The target is a VRR-NUC domain-containing protein from Enterococcus.

Target sequence: MILEKDVESYFKKQIEKKGAWCPKWESPGTRGVPDRLVFLPEGRITVVEMKRPKGGVVSKSQKKIAEKLRDLGHSVWHCYSKEEADWLINTFEEMGWLQ

Starting nanobody, numbered sequentially along the chain: QVQLVESGGGLVQAGDSLRLACAASGITSSIDEMGWFRQAPGKEREYIARIRVRGGRTYYADSVKGRYTISRDNAKNTAYLQMNSLKPEDTANYYCAALAYVETGGRFYAKLYWGQGTQVTVSS

Backbone model:
């Protein structure tokens, strides 16, 4: 069984190999923030919500925070598996966010 | 699936204006944001302008701020990029992109779709 922490650990390791920094985002006063901040080269920042492969769903509070972030011009990404983590990193490379 | 077709590229002189269009077709109701990237030879692709479908809020890279304007015709599912005061350094292949969100069983998937690109060449 693959847990959310296994997907999260994999994503962090893989993207940090590419020159990003992927710390956990904790906001005690605000529910539903994405799990990870992703600091990318050239001063770019994005966020990734990690979900367990089996039974992972996005909560109402997470949807509200994601919409707020998108309204401010920040992309919000979701990651449910190691395969999706690889896809997401490739997408960032295609966008010129990673080399 | 979403398909994007760009138009409006070409050769212009420094100081000229040009308007690009990006028509979206297919499952367009899933599109949350449309935008424009550009890539000059030997350089990385740059995200230069984007517009949220809901609410129409826009964002620009500093390199084009004040000179470029993105807009969208919701009825036509078409985004436009008005480029004013063009400079030779704006020469690039311009790509339309659409970020779509698809919900299945409480899961959200982000999909990024690309157009084929349209060349803009600005001569001095």
């Amino acid at each position: 069984m693959i847990l959310e922490k296994d997907v999260e650990s994999y994503f962090k390791k893989q993207i940090e190999k590419k020159g990003a920094w992927c710390p956990k985002w904790e906001s005690p006063g605000t529910r539903g923030v994405p799990d990870r901040l992703v600091f990318l080269p050239e001063g770019r920042i994005t966020v990734v919500e990690m979900k367990r492969p089996k039974g992972g769903v996005v909560s109402k509070s997470q949807k509200k925070i994601a919409e707020k972030l998108r309204d401010l011009g920040h992309s919000v990404w979701h990651c449910y598996s190691k395969e999706e983590a690889d896809w997401l990193i490739n997408t960032f490379e295609e966008m010129g966010w990673l080399q | 699936q979403v398909q994007l077709v760009e138009s409006g590229g070409g050769l212009v002189q420094a100081g000229d204006s040009l308007r690009l269009a990006c028509a979206a077709s297919g499952i367009t109701s899933s599109i949350d944001e449309m935008g424009w990237f550009r890539q000059a030879p030997g350089k990385e692709r740059e995200y230069i302008a984007r517009i949220r479908v809901r609410g129409g809020r826009t964002y620009y890279a500093d390199s084009v701020k004040g000179r470029y304007t993105i807009s969208r015709d919701n009825a036509k599912n078409t985004a436009y990029l008005q480029m004013n005061s063009l400079k030779p350094e704006d020469t690039a292949n311009y790509y339309c992109a659409a970020l779509a969100y698809v919900e299945t069983g409480g899961r959200f998937y982000a999909k990024l779709y690309w157009g084929q690109g349209t060349q803009v060449t600005v001569s001095s």

All structures and binding outcomes here are computed predictions; none has been measured in an experiment.

What happens when the starting nanobody receives D32S in CDR1 and Y109M and L112I in CDR3?

Prediction: The mutant is predicted to bind far worse, and the starting design remains the parent. In the parent, D32 forms a salt bridge with the target's R70, while Y109 and L112 rest against its Y80 and T91/M95, respectively. Losing a charge and reshaping nonpolar side chains could both matter, but the mutant cannot be placed reliably enough to tell.

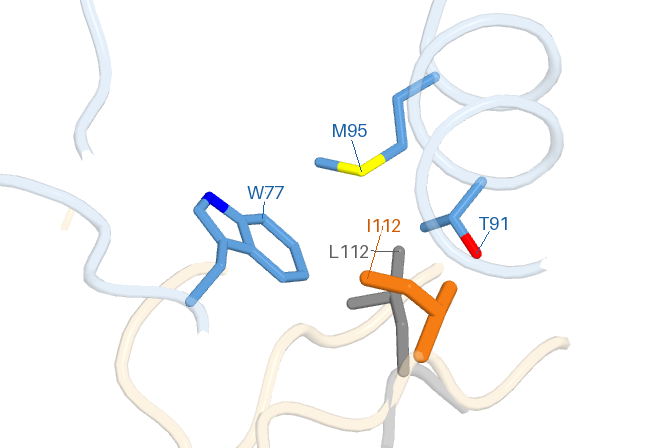
L112I beside target W77, T91 and M95, with the old side chain gray, the new one orange and target residues blue. In every panel, a dashed line is a polar contact in that particular model; some don't hold up in repeat predictions, and the text doesn't count them.

How does the parent respond to G55S in CDR2 and F108I in CDR3?

Prediction: This mutant outperforms it in silico and becomes the parent. The smaller I108 gives up phenylalanine's contact with the target's V58 but still meets H78 and keeps its backbone hydrogen bond to Y80. S55 only grazes the target's G73. The nanobody also resettles: its D32 trades the R70 salt bridge for contact with W77, and its E33 reaches the target's M95 and W97. The gain may reflect this new fit as much as either side chain.

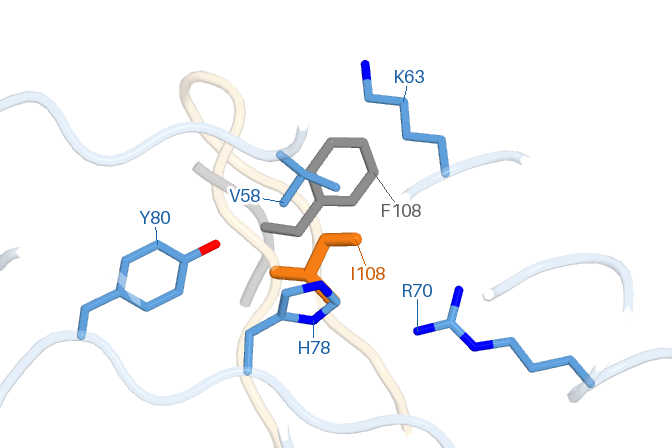
F108I with target V58, K63, R70, H78 and Y80.

What follows from E33D in CDR1 together with Y101L in CDR3?

Prediction: Modelled binding is much worse, so neither is kept. E33 lies against the target's M95 and hydrogen-bonds to W97, whereas the shorter aspartate only skims S75 and W97. L101 still meets the target's R70 but loses tyrosine's contact with W77 and its hydrogen bond to the V76 backbone. Both replacements seem to sacrifice useful reach.

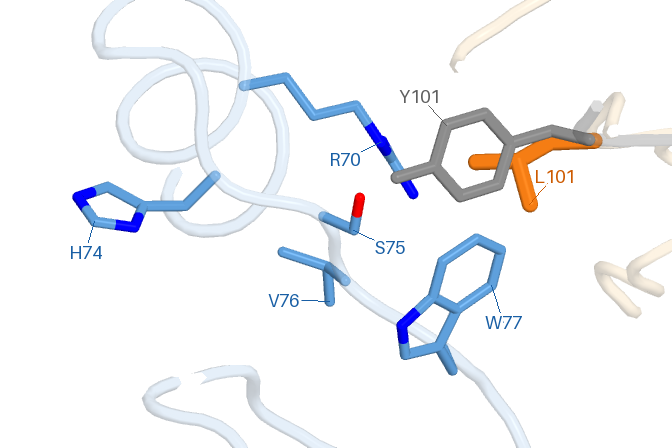
Y101L with target R70, S75, V76 and W77.

How do E33M in CDR1 and L99I and R107W in CDR3 fare?

Prediction: They underperform the parent by a wide margin in silico, with no dependable binding geometry. Methionine cannot reproduce E33's polar bond to the target's W97, and isoleucine changes the shape that L99 presents to W77, M95 and W97. Tryptophan replaces a flexible arginine that hydrogen-bonds to the target's P53 backbone and leans on Y80. Any of these could contribute.

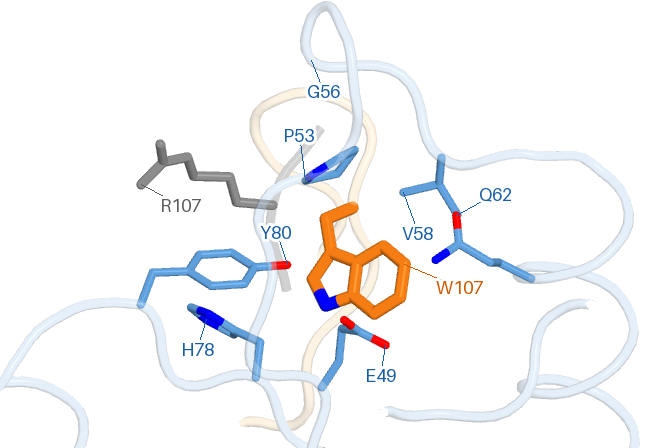
R107W with target P53, V58 and Y80.

Suppose CDR2 takes R50E and R54Y, and CDR3 takes L99W. What results?

Prediction: The mutant is expected to bind far worse and is set aside. The parent's R50 and R54 form salt bridges with the target's E42 and D71, which neither new residue can make, and R50 also hydrogen-bonds to the M95 and G96 backbone. Tryptophan might crowd L99's site by the target's W77 and W97, though the modelled complex is too uncertain to show this.

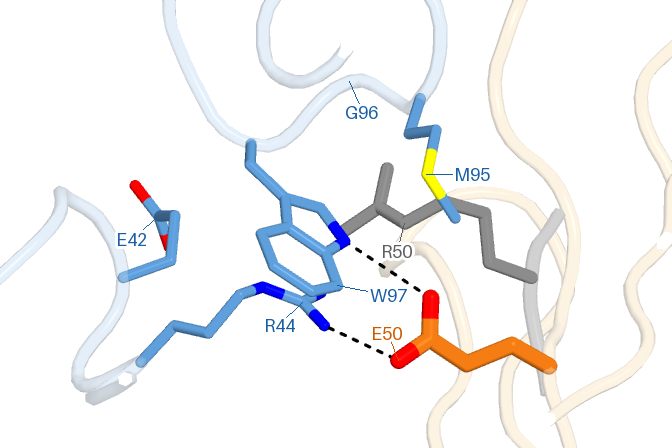
R50E with target E42, R44, M95, G96 and W97.

What is the effect of D32G in CDR1 with Y101V in CDR3?

Prediction: Computed binding falls sharply, and the parent stands. Glycine removes the side chain lying against the target's S75 and W77. Valine lacks both the ring and the hydroxyl with which Y101 engages the target's R70, W77 and V76 backbone. Stripping this shared patch is a plausible cause, but no trustworthy placement emerges.

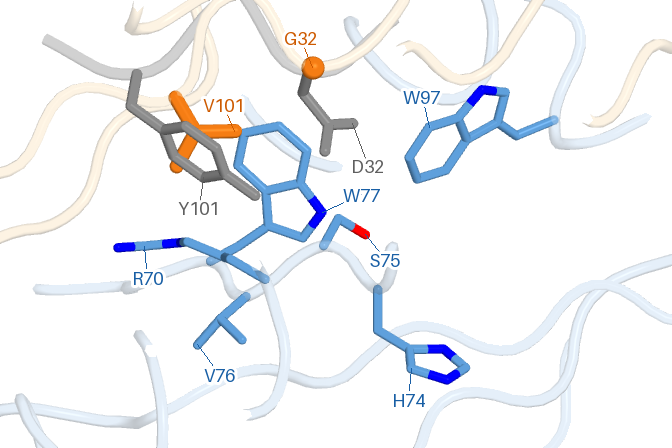
Y101V and D32G, laid onto the parent's pose, with target R70, S75, V76 and W77.

How does a mutant carrying R50K and R57Y in CDR2 and I108P in CDR3 compare?

Prediction: It is predicted to bind much worse and is dropped. Despite keeping the positive charge, K50 holds none of arginine's contacts with the target's E42, M95, G96 and W97. Y57 loses R57's hydrogen bond to the E42 backbone. P108 keeps the contacts with the target's H78 and Y80 and even adds V58, but the nanobody moves, and its E33 parts from M95 and W97. Conserving charge does not ensure that contacts survive.

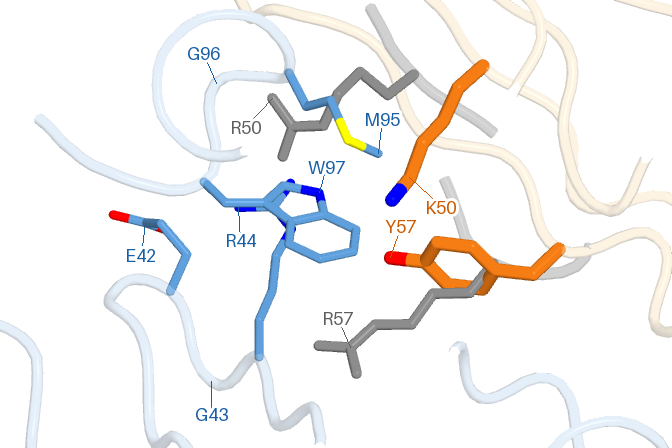
R50K and R57Y with target E42, R44, M95, G96 and W97.

What do Y101F and G106N, both in CDR3, do?

Prediction: The pair underperforms heavily in silico and is not retained. Phenylalanine keeps the ring that meets the target's R70 and W77 but lacks the hydroxyl for bonding to V76. G106 passes lightly by the target's V57, V58 and Y80, where an added side chain might obstruct the loop. With the mutant's position unresolved, both explanations remain open.

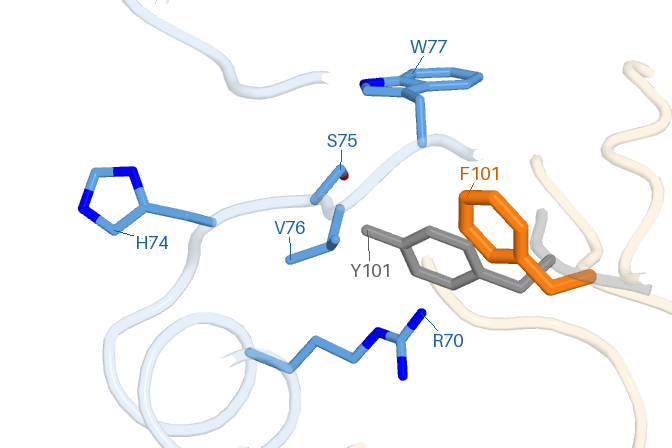
Y101F with target R70, V76 and W77.

What comes of R52N and R57S in CDR2 combined with A110Y in CDR3?

Prediction: Binding is predicted to be better, and this mutant is the new parent. Alanine meets only the target's W77, whereas Y110 spreads across S75, V76 and W77 and hydrogen-bonds to the V76 backbone. N52 preserves arginine's hydrogen bond to the target's G73 backbone and nestles against that residue, while S57 gives up the bond to E42. The nanobody repositions, restoring its D32 and R54 salt bridges to the target's R70 and E67 but losing E33's hold on M95 and W97. Tyrosine's broader coverage is an attractive explanation, although it is not tested alone.

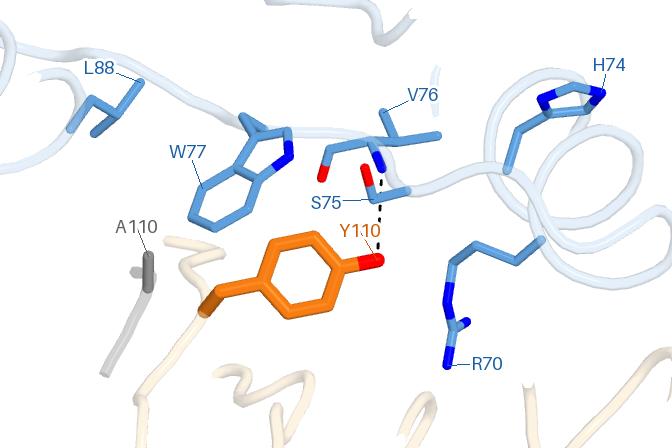
A110Y with target R70, S75, V76 and W77.

How does this parent respond to S55G in CDR2 and Y110D in CDR3?

Prediction: The mutant underperforms in silico, so S55 and Y110 stay. Position 55 makes only faint contact either way. D110 keeps the target's W77, reaches W87 and hydrogen-bonds to H78, but abandons S75 and V76. Those new polar bonds may be poor compensation for a ring lying along the surface.

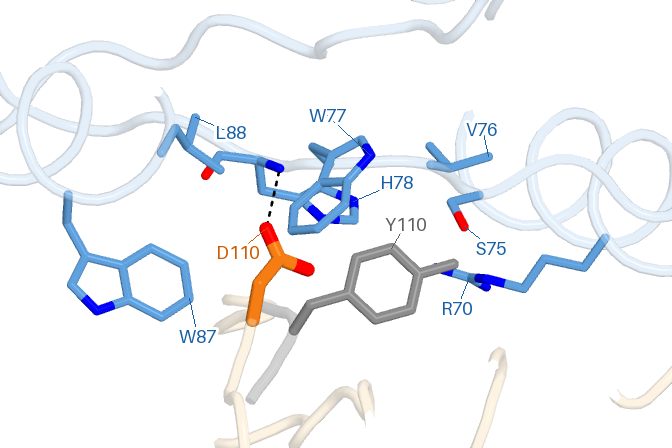
Y110D with target S75, V76, W77, H78 and W87.

What happens with T104R, K111Y and L112F, all in CDR3?

Prediction: This combination is predicted to bind better and takes over as parent. L112 only brushes the target helix bearing T91, E94 and M95, while the larger F112 sits against W87 and T91, a surface suited to an aromatic ring. Y111 just grazes W87, and position 104 has no lasting contact before or after. The nanobody's framework R45 also gains a salt bridge to the target's E94, and its D32 a hydrogen bond to S75. Of the replacements, F112 offers the most direct explanation, without being isolated.

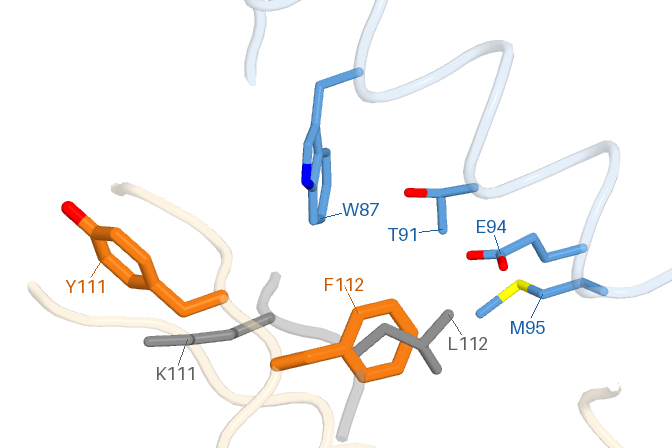
L112F and K111Y with target W87, T91, E94 and M95.

How do D32Y in CDR1 and I108Q in CDR3 affect the parent?

Prediction: Modelled binding is far worse, and both are discarded. Y32 leans on the target's R70 instead of hydrogen-bonding to S75. Q108 keeps the backbone bond to the target's Y80 but exchanges contact with H78 for a hydrogen bond to R70. The nanobody's R50 also releases M95. New contacts with the exposed arginine apparently do not repay these losses.

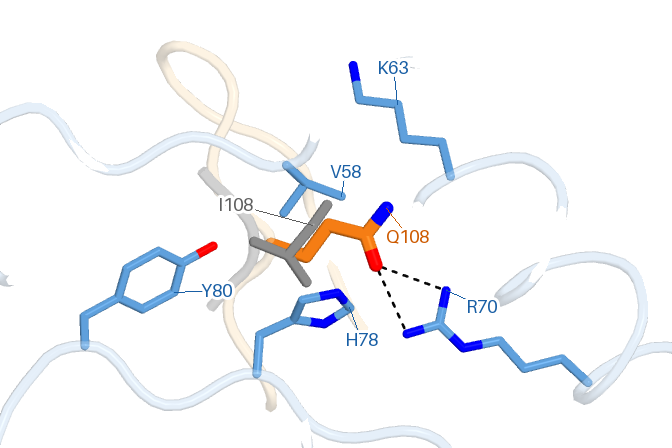
I108Q with target V58, R70, H78 and Y80.

What if N52I and S55G in CDR2 accompany F112L in CDR3?

Prediction: The parent is expected to bind much better than this mutant and is kept. I52 still touches the target's G73, but its nonpolar side chain cannot hydrogen-bond to the backbone there. G55 loses serine's faint contacts, and L112 only skims the target's W87, T91 and E94. The grip seems to loosen at both CDR2 and CDR3.

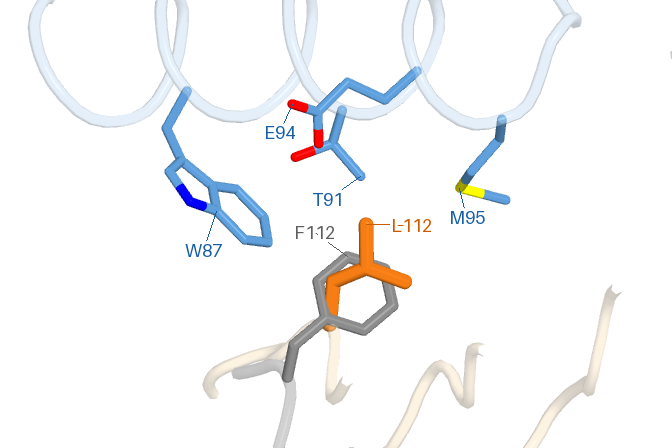
F112L with target W87, T91, E94 and M95.

How does CDR3 fare with I108Y, Y110R and F112L?

Prediction: The mutant underperforms badly in silico, leaving the parent in place. Y108 adds contact with the target's V58 and K63. R110 retains much of tyrosine's footprint, including the V76 backbone bond, but replaces a hydrogen bond to the target's R70 with a nearby like charge. L112 again makes only light contact with W87 and T91. Repulsion and a looser fit probably outweigh what Y108 adds.

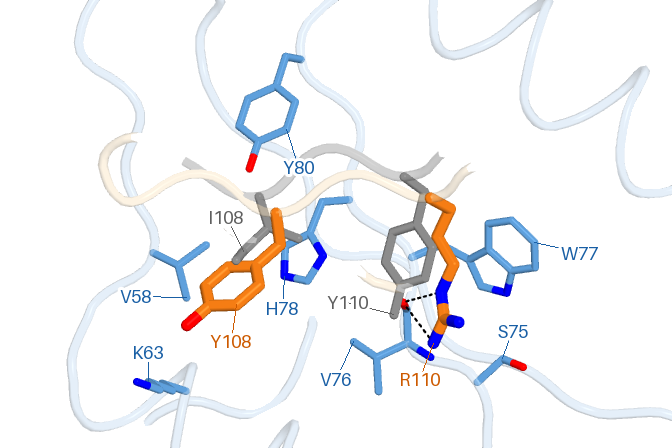
Y110R and I108Y with target V58, K63, V76, W77 and H78.

What results from R50T and Y59W in CDR2 with Y101N in CDR3?

Prediction: A large drop in computed binding rules this mutant out. The short T50 loses arginine's hydrogen bond to the target's M95 backbone, and N101 scarcely reaches R70, on which tyrosine rests. W59 meets the target's R44 more fully than Y59 does, but the nanobody's R45 loses its salt bridge to E94. Shortening the side chains at 50 and 101 is a likely cost.

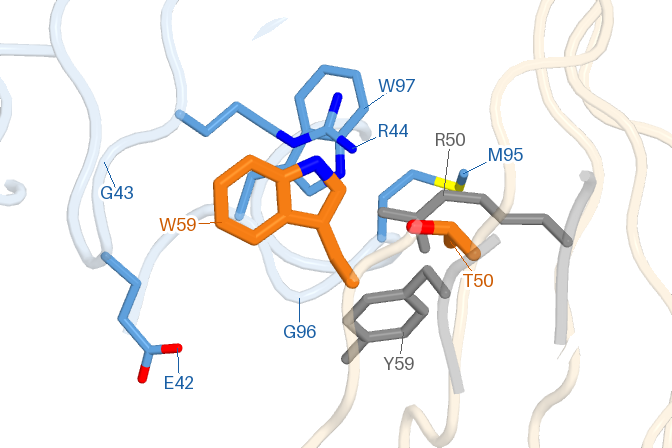
Y59W and R50T with target R44, M95, G96 and W97.

What is the effect of N52E in CDR2 and Y110Q in CDR3?

Prediction: The mutant is predicted to bind far worse and is not adopted. Glutamate cannot donate asparagine's hydrogen bond to the target's G73 backbone and lies against R70 instead. Q110 keeps the target's W77 and W87 and gains H78 but, like D110, leaves S75 and V76. The nanobody slides and loses its salt bridge to E94, suggesting that the original residues help hold it in register.

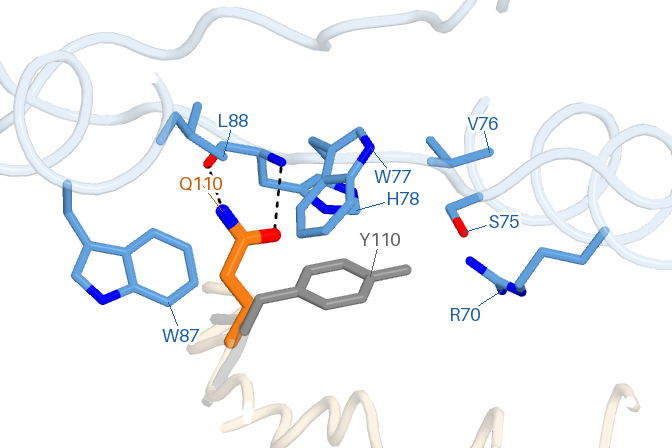
Y110Q with target R70, S75, V76, W77, H78 and W87.

How do Y59A in CDR2 and G106L and Y109W in CDR3 compare with the parent?

Prediction: They underperform it greatly in silico, and the parent is unchanged. The nanobody binds in a different arrangement. L106 loses glycine's backbone-to-backbone hydrogen bond with the target's V58, and W109 leaves Y80 for A66, V76 and H78. A59 loses contacts that were already faint. Extra bulk in CDR3 may be incompatible with the parent's fit.

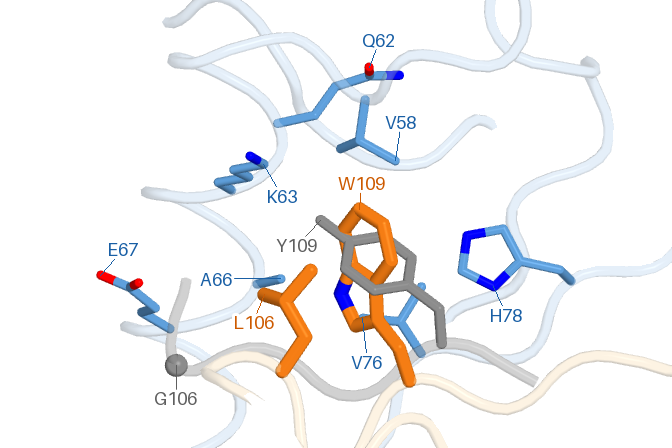
Y109W and G106L, with the parent laid onto the mutant's pose, beside target V58, A66, V76 and H78.

The best design carries R52N, G55S, R57S, T104R, F108I, A110Y, K111Y and L112F. It is predicted to bind far better than the start, with a confidently modelled interface.

Final sequence: QVQLVESGGGLVQAGDSLRLACAASGITSSIDEMGWFRQAPGKEREYIARINVRSGSTYYADSVKGRYTISRDNAKNTAYLQMNSLKPEDTANYYCAALAYVERGGRIYYYFYWGQGTQVTVSS

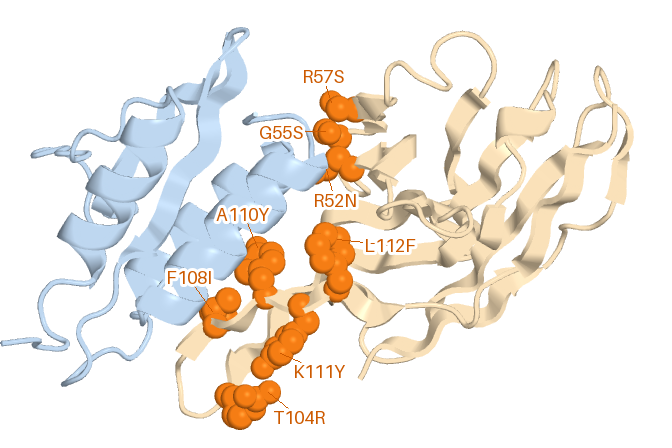
The whole final complex, with the target pale blue, the nanobody pale orange and side chains that differ from the start as orange spheres.

The predictions favor a CDR3 that covers the target's aromatic surface: leucine at 99 against W77, isoleucine at 108 against H78, tyrosine at 109 against Y80, tyrosine at 110 across S75, V76, W77 and W87, and phenylalanine at 112 against W87 and T91. Tyrosine at 101 rests on the target's R70, and glycine at 106 pairs its backbone with V58.

Around this core they favor well-placed polar groups. The nanobody's D32 hydrogen-bonds to the target's S75, and its R50, N52 and R107 to the backbone at M95, G73 and P53, respectively. Its R45, R54 and E103 offer opposite charges to the target's E94, E67/D71 and K63.

They disfavor shrinking the rings at 101 and 112, placing charged or amide side chains at 110, enlarging G106, replacing R50, or removing the hydrogen-bond donor at 52. Because every mutant combines several replacements, these preferences are inferences rather than isolated effects.